The target is a DUF2642 domain-containing protein from Paenibacillus, and the sequence used may be one domain of it. Its binding site consists mostly of strands, with a few loop residues, and the binder is an antibody Fv with a heavy and a light chain.

Target sequence: MNNQPLVVYPVDPYVVEVLKSCIGKCVSIKTTDGHIDGTVVDCKSDHVVLRCCNDIYFVRISEIVWIKPK

Starting design: VH: EVQLVQSGAEVKKPGSSVKVSCKASGGTSKRYTISWVRQAPGQGLEWMGVIFSKFGYINYAQKFQGRVTITADESTSTAYMELSSLRSEDTAVYYCAREDVSFSTQEKREYWGQGTLVTVSS VL: NFMLTQPHSVSESPGKTVTISCTRSSGDDDELYVQWYQQRPGSAPTTVIYDNNKRASGVPDRFSGSIDSSSNSASLTISGLKTEDEADYYCQSLDNSTLIHVFGGGTKLTVL

The predicted pose of the binder on its target:
């Protein structure tokens, strides 16, 4: 039996990679709390930063249901 | 409905620091921002900075970078703004403003504290 | 980094229409989005218009907002002016490069 603790990342690194490739581009994101359209400003390992109109939104990767690049 | 209650007025000497508190009550949103805006007597509004809940993201206006510290204590629902190296031109009313974020509604959910007068004089 | 320029004051009679301008300084290619605040004496500001033309909850439909992209400006229009509209009005926009909020200098509206 393996006694080493498993290091588990809470988010899919390929989702993060996709969002980083969308920096500066418009995306549509479905979250568990609704839907947002915006321009990707930045993406970290656990969240994406979007600008929509006059506001900035922080969306945790774990709350993302789907992403549609525009 | 969210209500923001700020700490009371303060009189400070030049070179000192002030820490203004902003306590929220009634809020249910887990995603929110707290912004700080000041207004010198007879002058316009001046944005100082913002903190985003749960993300640790903080951004300051360049004018205040190095002098302002914005923090939040989630356990007491209280945000703080500390301004150091006070000068007479820092005399102003300091407001906190909260925006509750939800992707399922289109309503603007913005709330303002009553303001805190900070007077800097010798 | 940009500035938002507003007229210092405007005045108009009750029942008439007033327009308050907000011009963003040149050198910014971003689409302009503006929020408008009303501040009565002794009170905190309140939002009247957000996202250029959307009224905040409880704001009468005689308040409206618009954008003129060619002049890089926004306008707040108040029709059917009432004495209770006498206040200071501020425009505000986000600087996308720094993520800093910028306020205009404010406009004092007098209803004579």
């Amino acid at each position: 039996m393996n006694n080493q603790p498993l290091v588990v990342y809470p988010v899919d690194p390929y989702v993060v990679e996709v969002l980083k490739s969308c920096i500066g581009k418009c995306v549509s994101i479905k979250t568990t709390d609704g839907h947002i359209d915006g321009t990707v400003v930045d993406c970290k390992s656990d969240h994406v930063v979007l600008r929509c109109c006059n506001d900035i939104y922080f969306v945790r990767i774990s709350e993302i249901v789907w992403i549609k690049p525009k | 409905e969210v209500q923001l209650v700020q700490s009371g007025a303060e009189v400070k000497k030049p070179g000192s620091s002030v820490k203004v508190s902003c306590k929220a009550s009634g809020g249910t949103s887990k995603r929110y921002t707290i912004s700080w805006v000041r207004q010198a007597p007879g002058q316009g509004l001046e944005w100082m900075g913002v903190i985003f809940s749960k993300f640790g993201y903080i951004n300051y206006a360049q004018k205040f970078q190095g002098r302002v510290t914005i923090t939040a204590d989630e356990s007491t629902s209280t945000a703080y703004m500390e301004l150091s190296s006070l000068r007479s031109e820092d005399t102003a009313v300091y407001y906190c403003a909260r925006e509750d974020v939800s992707f399922s509604t289109q309503e603007k959910r913005e709330y303002w504290g009553q303001g805190t007068l900070v007077t800097v004089s010798s | 980094n940009f500035m938002l320029t507003q007229p210092h004051s405007v005045s108009e009679s009750p029942g008439k229409t007033v327009t308050i301008s907000c011009t963003r300084s040149s050198g910014d290619d971003d689409e302009l989005y503006v929020q408008w605040y009303q501040q009565r004496p002794g009170s905190a500001p309140t939002t009247v218009i957000y996202d250029n033309n959307k009224r905040a909850s409880g704001v009468p439909d005689r308040f409206s907002g618009s954008i003129d992209s060619s002049s890089n400006s926004a306008s707040l229009t108040i029709s059917g002016l009432k004495t209770e509209d006498e206040a200071d009005y501020y425009c505000q926009s986000l600087d996308n490069s720094t993520l800093i909020h910028v306020f205009g200098g404010g406009t004092k509206l007098t209803v004579l």

On the target, the site combines a nonpolar surface (Ile36, Ile56, Tyr57, Phe58 and Val59) with the charged Asp33, Arg51, Asp55 and Arg60 and a loop bearing Cys53 and Asn54. Residues are numbered sequentially along each chain, not by an antibody scheme. All structures and binding outcomes here are computed predictions, not measurements.

## Mutant 1

Heavy Phe52, which lies against target Ile56 and Phe58 from CDR-H2, is changed to Tyr. The mutation is predicted to be tolerated, without gain, and is not kept. Tyr touches the same residues, so its hydroxyl appears to add little.

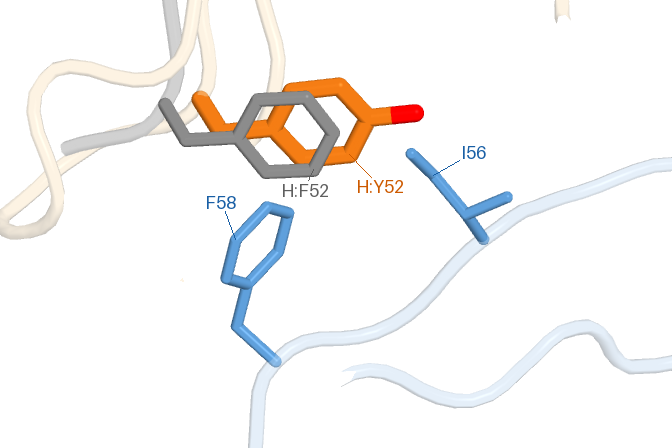
Heavy Phe52 to Tyr beside target Ile56 and Phe58, with the old side chain gray, the new one orange and target residues blue. These views use one predicted model apiece and draw its polar contacts as dashes; only those that persist from model to model count as bonds in the text.

## Mutant 2

Heavy Arg31 to Tyr is combined with light Asp51 to Asn. The arginine, in CDR-H1, forms salt bridges with target Asp33 and Glu63; the aspartate, in CDR-L2, touches target Cys53 near the similarly charged Asp55. Predicted affinity is about the same, and the starting design stays. Tyr rests against target Arg60, while Asn keeps the Cys53 contact. Relief of repulsion may offset the lost salt bridges, or neither change may matter much.

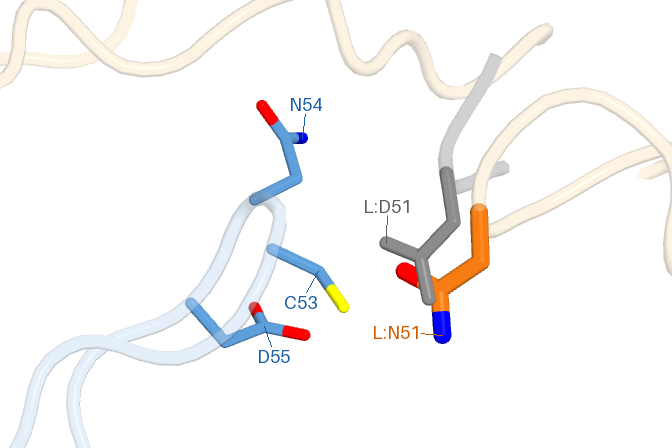
Light Asp51 to Asn, with target Cys53, Asn54 and Asp55.

## Mutant 3

Heavy Arg31 to Asn, made alone, removes the same salt bridges to target Asp33 and Glu63. This mutant is expected to be a much stronger binder and becomes the best design so far. Asn makes no consistent contact, but heavy Ser104 gains a hydrogen bond to target Asp33 and heavy Tyr57 reaches target Ile56, while some other contacts lapse. The shorter side chain may let the loops settle more favorably.

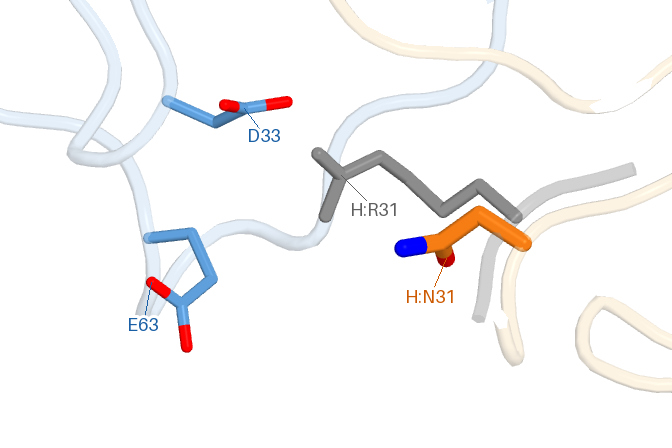
Heavy Arg31 to Asn, with target Asp33 and Glu63.

## Mutant 4

Heavy Ser102 to Met replaces a CDR-H3 residue that hydrogen-bonds to target Asp33. Computed binding goes down sharply, so Ser stays. Met only grazes Asp33, and heavy Ser104 also loses a hydrogen bond to it. A nonpolar side chain is probably a poor partner for this carboxylate.

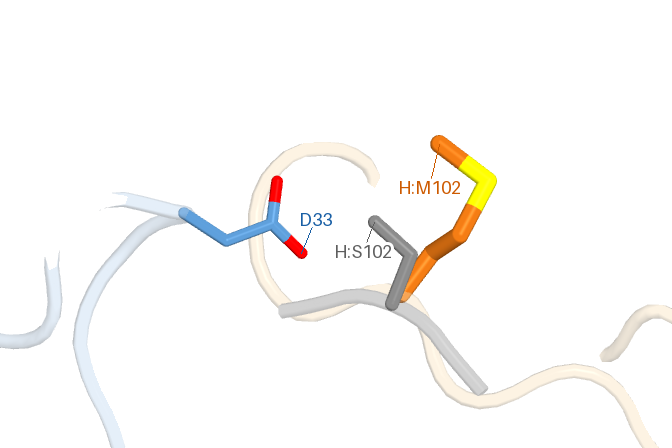
Heavy Ser102 to Met, with target Asp33.

## Mutant 5

Heavy Val101 to Tyr enlarges a CDR-H3 side chain resting on target Tyr57. Predicted affinity is essentially unchanged, and Val is retained. The new ring keeps that contact. Hydrogen bonds gained between heavy Gln106 and target His35 may balance those the loop loses to target Asp33.

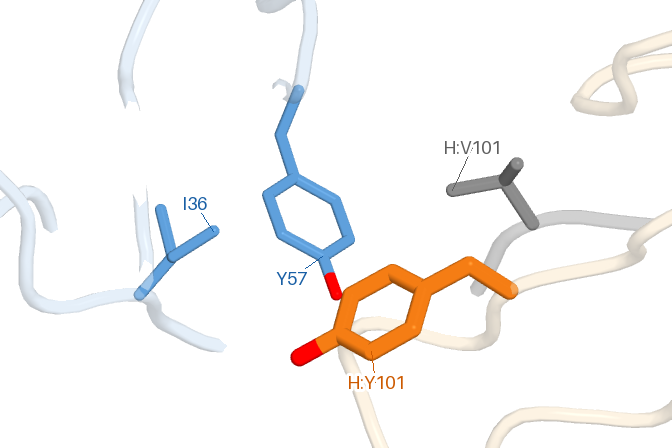
Heavy Val101 to Tyr, with target Ile36 and Tyr57.

## Mutant 6

Heavy Glu99 to Ser removes a CDR-H3 negative charge near target Asp55. The mutation is predicted to be damaging and is dropped. Ser has no stable target contact, and heavy Ser102 and Ser104 lose hydrogen bonds to target Asp33. Glu may help hold the loop in shape, outweighing the apparent repulsion.

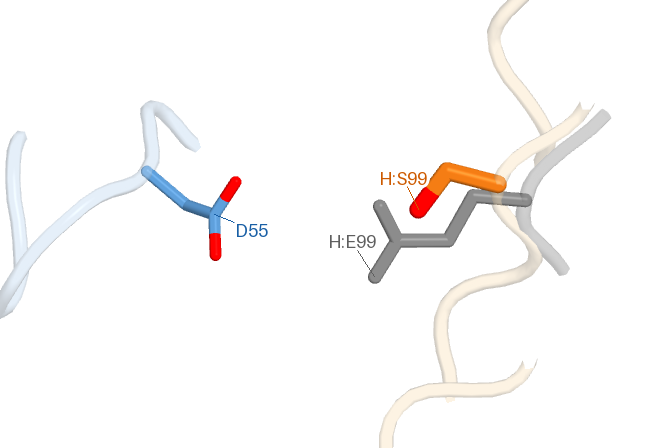
Heavy Glu99 to Ser, with target Asp55.

## Mutant 7

Heavy Lys54 to Asp is paired with heavy Phe103 to Met. The lysine, in CDR-H2, hydrogen-bonds through its backbone to target Arg60 despite their like charges. The phenylalanine, in CDR-H3, covers target Gly34, Ile36, Tyr57 and Val59, with its backbone bonded to Asp33. Predicted affinity is far lower, and neither mutation is kept. Asp forms a salt bridge with Arg60, but Met, while reaching target Thr31, loses Tyr57 and Val59. Lost aromatic packing is a plausible cause, though the two effects cannot be separated.

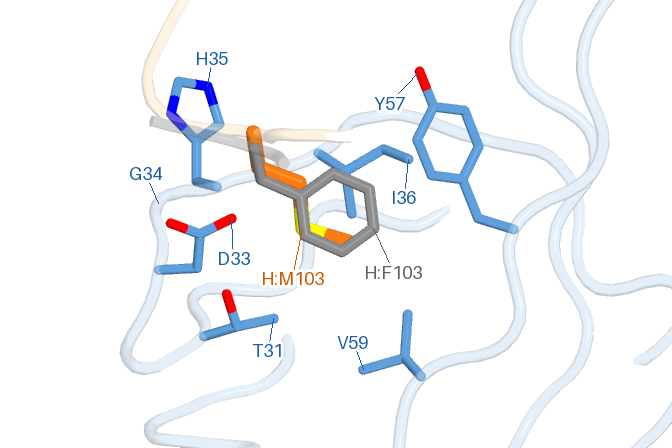
Heavy Phe103 to Met, with target Thr31, Asp33, Gly34, Ile36, Tyr57 and Val59.

## Mutant 8

Light Tyr33 to Leu alters the CDR-L1 contact with target Cys53 and Asn54. Computed binding holds level, and Tyr stays. Leu touches both residues, suggesting that this contact does not need a ring.

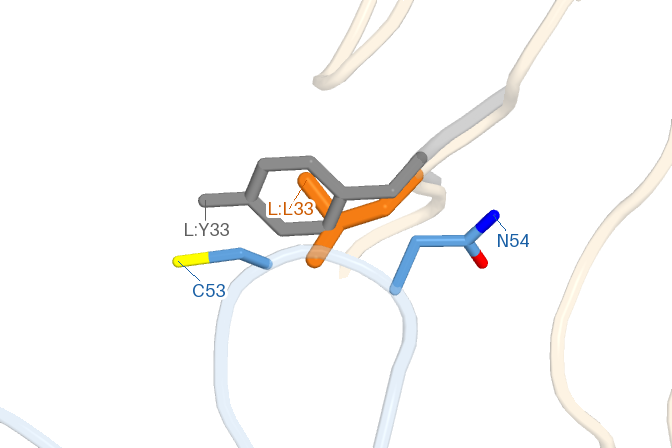
Light Tyr33 to Leu, with target Cys53 and Asn54.

## Mutant 9

Heavy Phe103 to Leu, on its own, removes the ring lying over target Gly34, Ile36, Tyr57 and Val59. The mutant is expected to be a weaker binder and is set aside. Leu preserves most of these contacts but misses Val59, so it probably fills this nonpolar patch less completely.

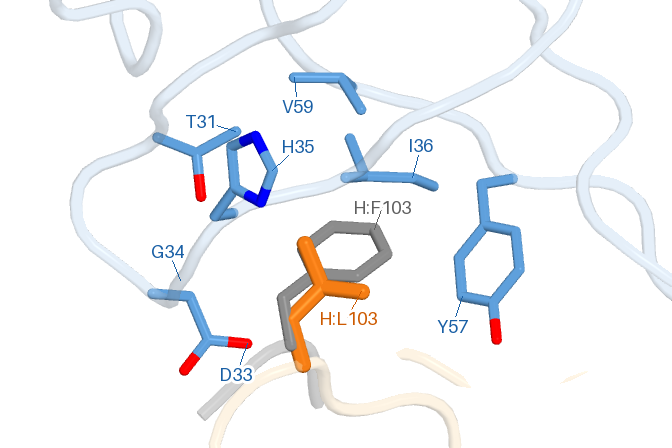
Heavy Phe103 to Leu, with target Asp33, Gly34, Ile36, Tyr57 and Val59.

## Mutant 10

Heavy Phe52 to Ala trims a side chain that, in the best design so far, touches target Phe58. Predicted affinity is higher, and Ala52 is carried forward with heavy Asn31. Ala still contacts Phe58, and Asn31 now hydrogen-bonds to that residue's backbone. Heavy Lys108 also gains a salt bridge with target Asp55 and contact with target Tyr57. Less bulk may permit a closer fit.

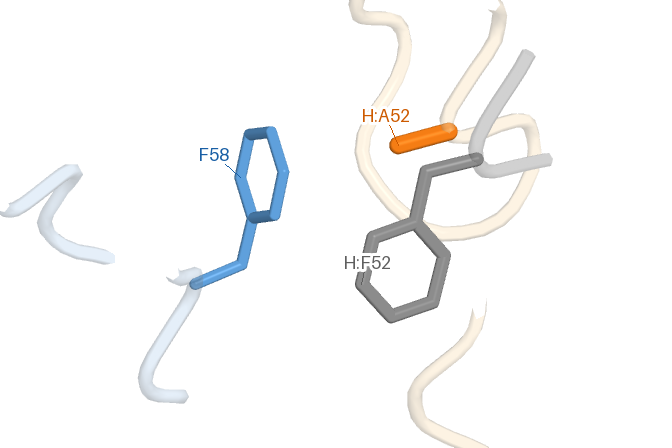
Heavy Phe52 to Ala, with target Phe58.

## Mutant 11

Heavy Ala52 to Glu accompanies heavy Ser104 to Tyr. The alanine sits against target Phe58, and the serine bonds to target Asp33 through both backbone and side chain. By the model, this mutant is far less likely to bind, and it is discarded. No reliable bound arrangement emerges, so contacts cannot explain the result. Charge against a nonpolar surface and crowding near Asp33 are both possible causes.

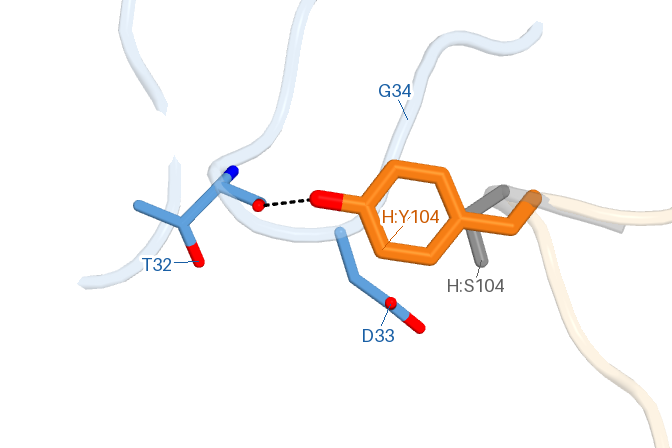
Heavy Ser104 to Tyr, with target Thr32, Asp33 and Gly34.

## Mutant 12

Heavy Phe103 to Tyr and heavy Lys108 to Tyr both fall in CDR-H3. The phenylalanine occupies the patch around target Ile36 and Val59, while the lysine pairs with target Asp55 and touches target Tyr57. Computed binding goes down, and the pair is dropped. Tyr103 keeps the packing and adds a hydrogen bond to the backbone of target Phe58, whereas Tyr108 makes no lasting contact. The cost could come from losing the lysine's contacts or from burying a hydroxyl.

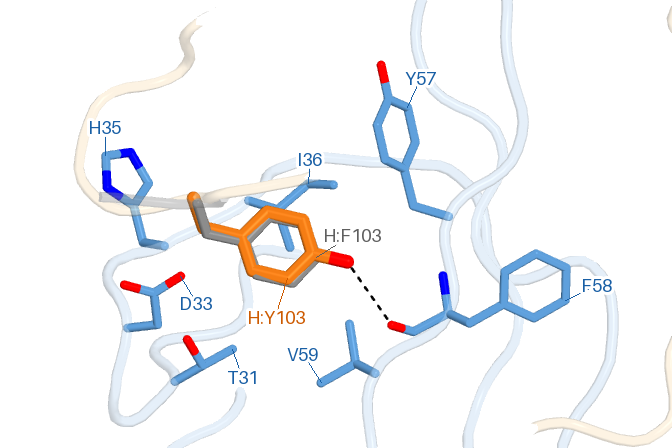
Heavy Phe103 to Tyr, with target Asp33, Ile36, Tyr57, Phe58 and Val59.

## Mutant 13

Heavy Phe103 to Leu is now combined with light Ser93 to Ala. The phenylalanine covers the same nonpolar patch, and the serine, in CDR-L3, only brushes target Asn54. Predicted affinity is lower, so neither is adopted. Ala remains as peripheral as Ser, while Leu again misses target Val59. Given mutant 9, Leu is the likelier cause.

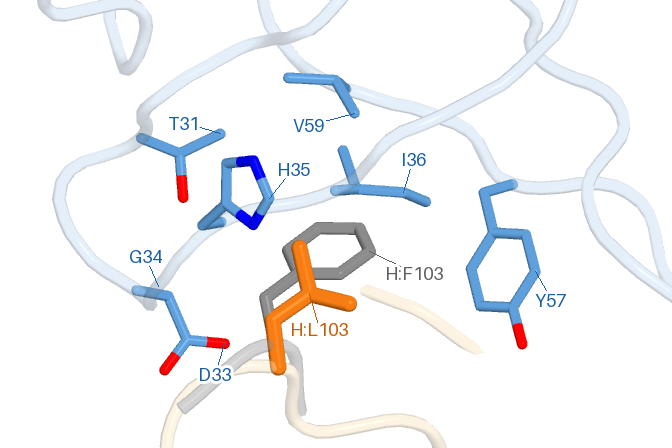
Heavy Phe103 to Leu, with target Asp33, Gly34, Ile36, Tyr57 and Val59.

## Mutant 14

Heavy Ser102 to Lys and heavy Gln106 to Thr change CDR-H3 residues that now have only marginal contact with target Asp33 and His35, respectively. The pair is predicted to be advantageous and joins the best design so far. Lys forms a salt bridge with Asp33, while Thr has no persistent contact. Target Asp55 gains a hydrogen bond from light His101 and loses its pairing with heavy Lys108. Charge complementarity at position 102 would explain the contrast with the similarly long Met, although neither mutation is tested alone.

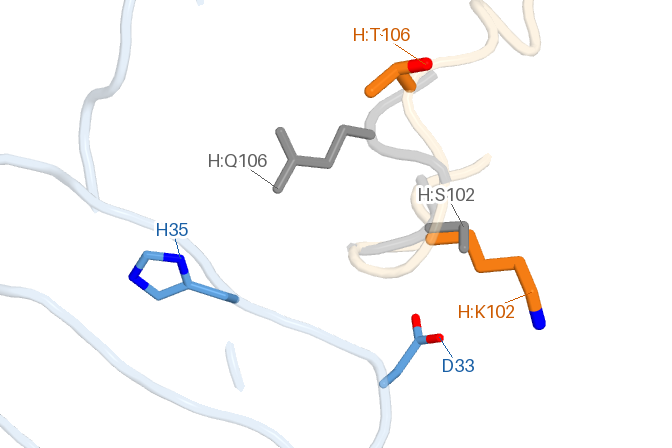
Heavy Ser102 to Lys and heavy Gln106 to Thr, with target Asp33 and His35.

## Mutant 15

Heavy Phe55 to Glu is made with light Leu94 to His. The phenylalanine, in CDR-H2, lies against target His47, Phe58 and Arg60; the leucine, in CDR-L3, contacts target Arg51, Asn54 and Asp55. Computed binding falls steeply, and both mutations are rejected. The model cannot place this antibody with confidence, leaving no contacts to interpret. Either polar replacement may disrupt important packing.

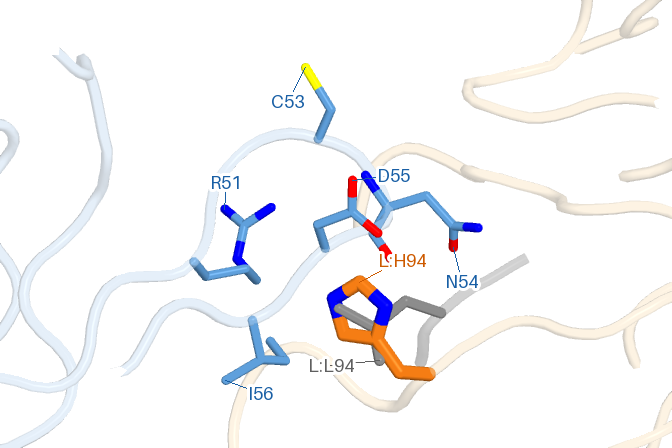
Light Leu94 to His, with target Arg51, Cys53, Asn54, Asp55 and Ile56.

## The resulting design

The best design overall is mutant 14, which carries heavy Arg31 to Asn, Phe52 to Ala, Ser102 to Lys and Gln106 to Thr, with the light chain unchanged. Its interface is modelled confidently, and its predicted affinity is far higher than that of the start.

Final design: VH: EVQLVQSGAEVKKPGSSVKVSCKASGGTSKNYTISWVRQAPGQGLEWMGVIASKFGYINYAQKFQGRVTITADESTSTAYMELSSLRSEDTAVYYCAREDVKFSTTEKREYWGQGTLVTVSS VL: NFMLTQPHSVSESPGKTVTISCTRSSGDDDELYVQWYQQRPGSAPTTVIYDNNKRASGVPDRFSGSIDSSSNSASLTISGLKTEDEADYYCQSLDNSTLIHVFGGGTKLTVL

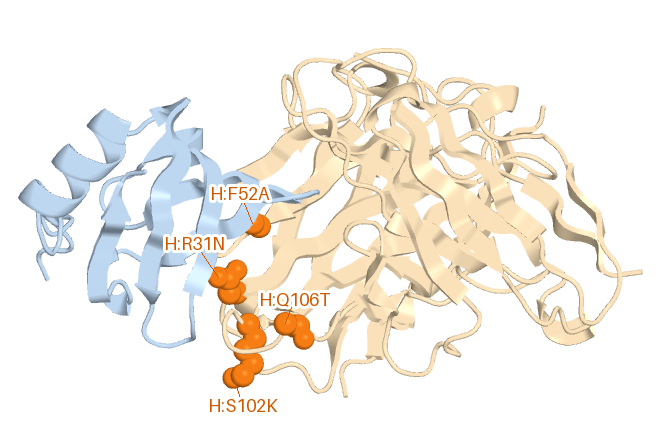
The whole final complex, with the target pale blue, the binder pale orange and side chains that differ from the start as orange spheres.

The predictions favor a CDR-H3 that places heavy Phe103 over target Ile36, Tyr57 and Val59 and offers target Asp33 polar partners, here heavy Lys102 and Ser104. Around target Phe58, they favor compact residues at heavy 31 and 52, Asn and Ala, alongside the aromatic heavy Phe55 and Tyr57. The light chain holds target Asn54 and Asp55 through packing by Leu94 and hydrogen bonds from Gln92 and His101. Heavy 101 accepts Val or Tyr, and light 33 accepts Tyr or Leu.

Single mutations argue against Met at heavy 102, Leu at heavy 103 and Ser at heavy 99, even though the last removes a like-charge pairing. Less certainly, because the evidence comes from double mutants, the predictions also disfavor acidic residues at heavy 52, 54 and 55, Tyr at heavy 104 or 108, and His at light 94.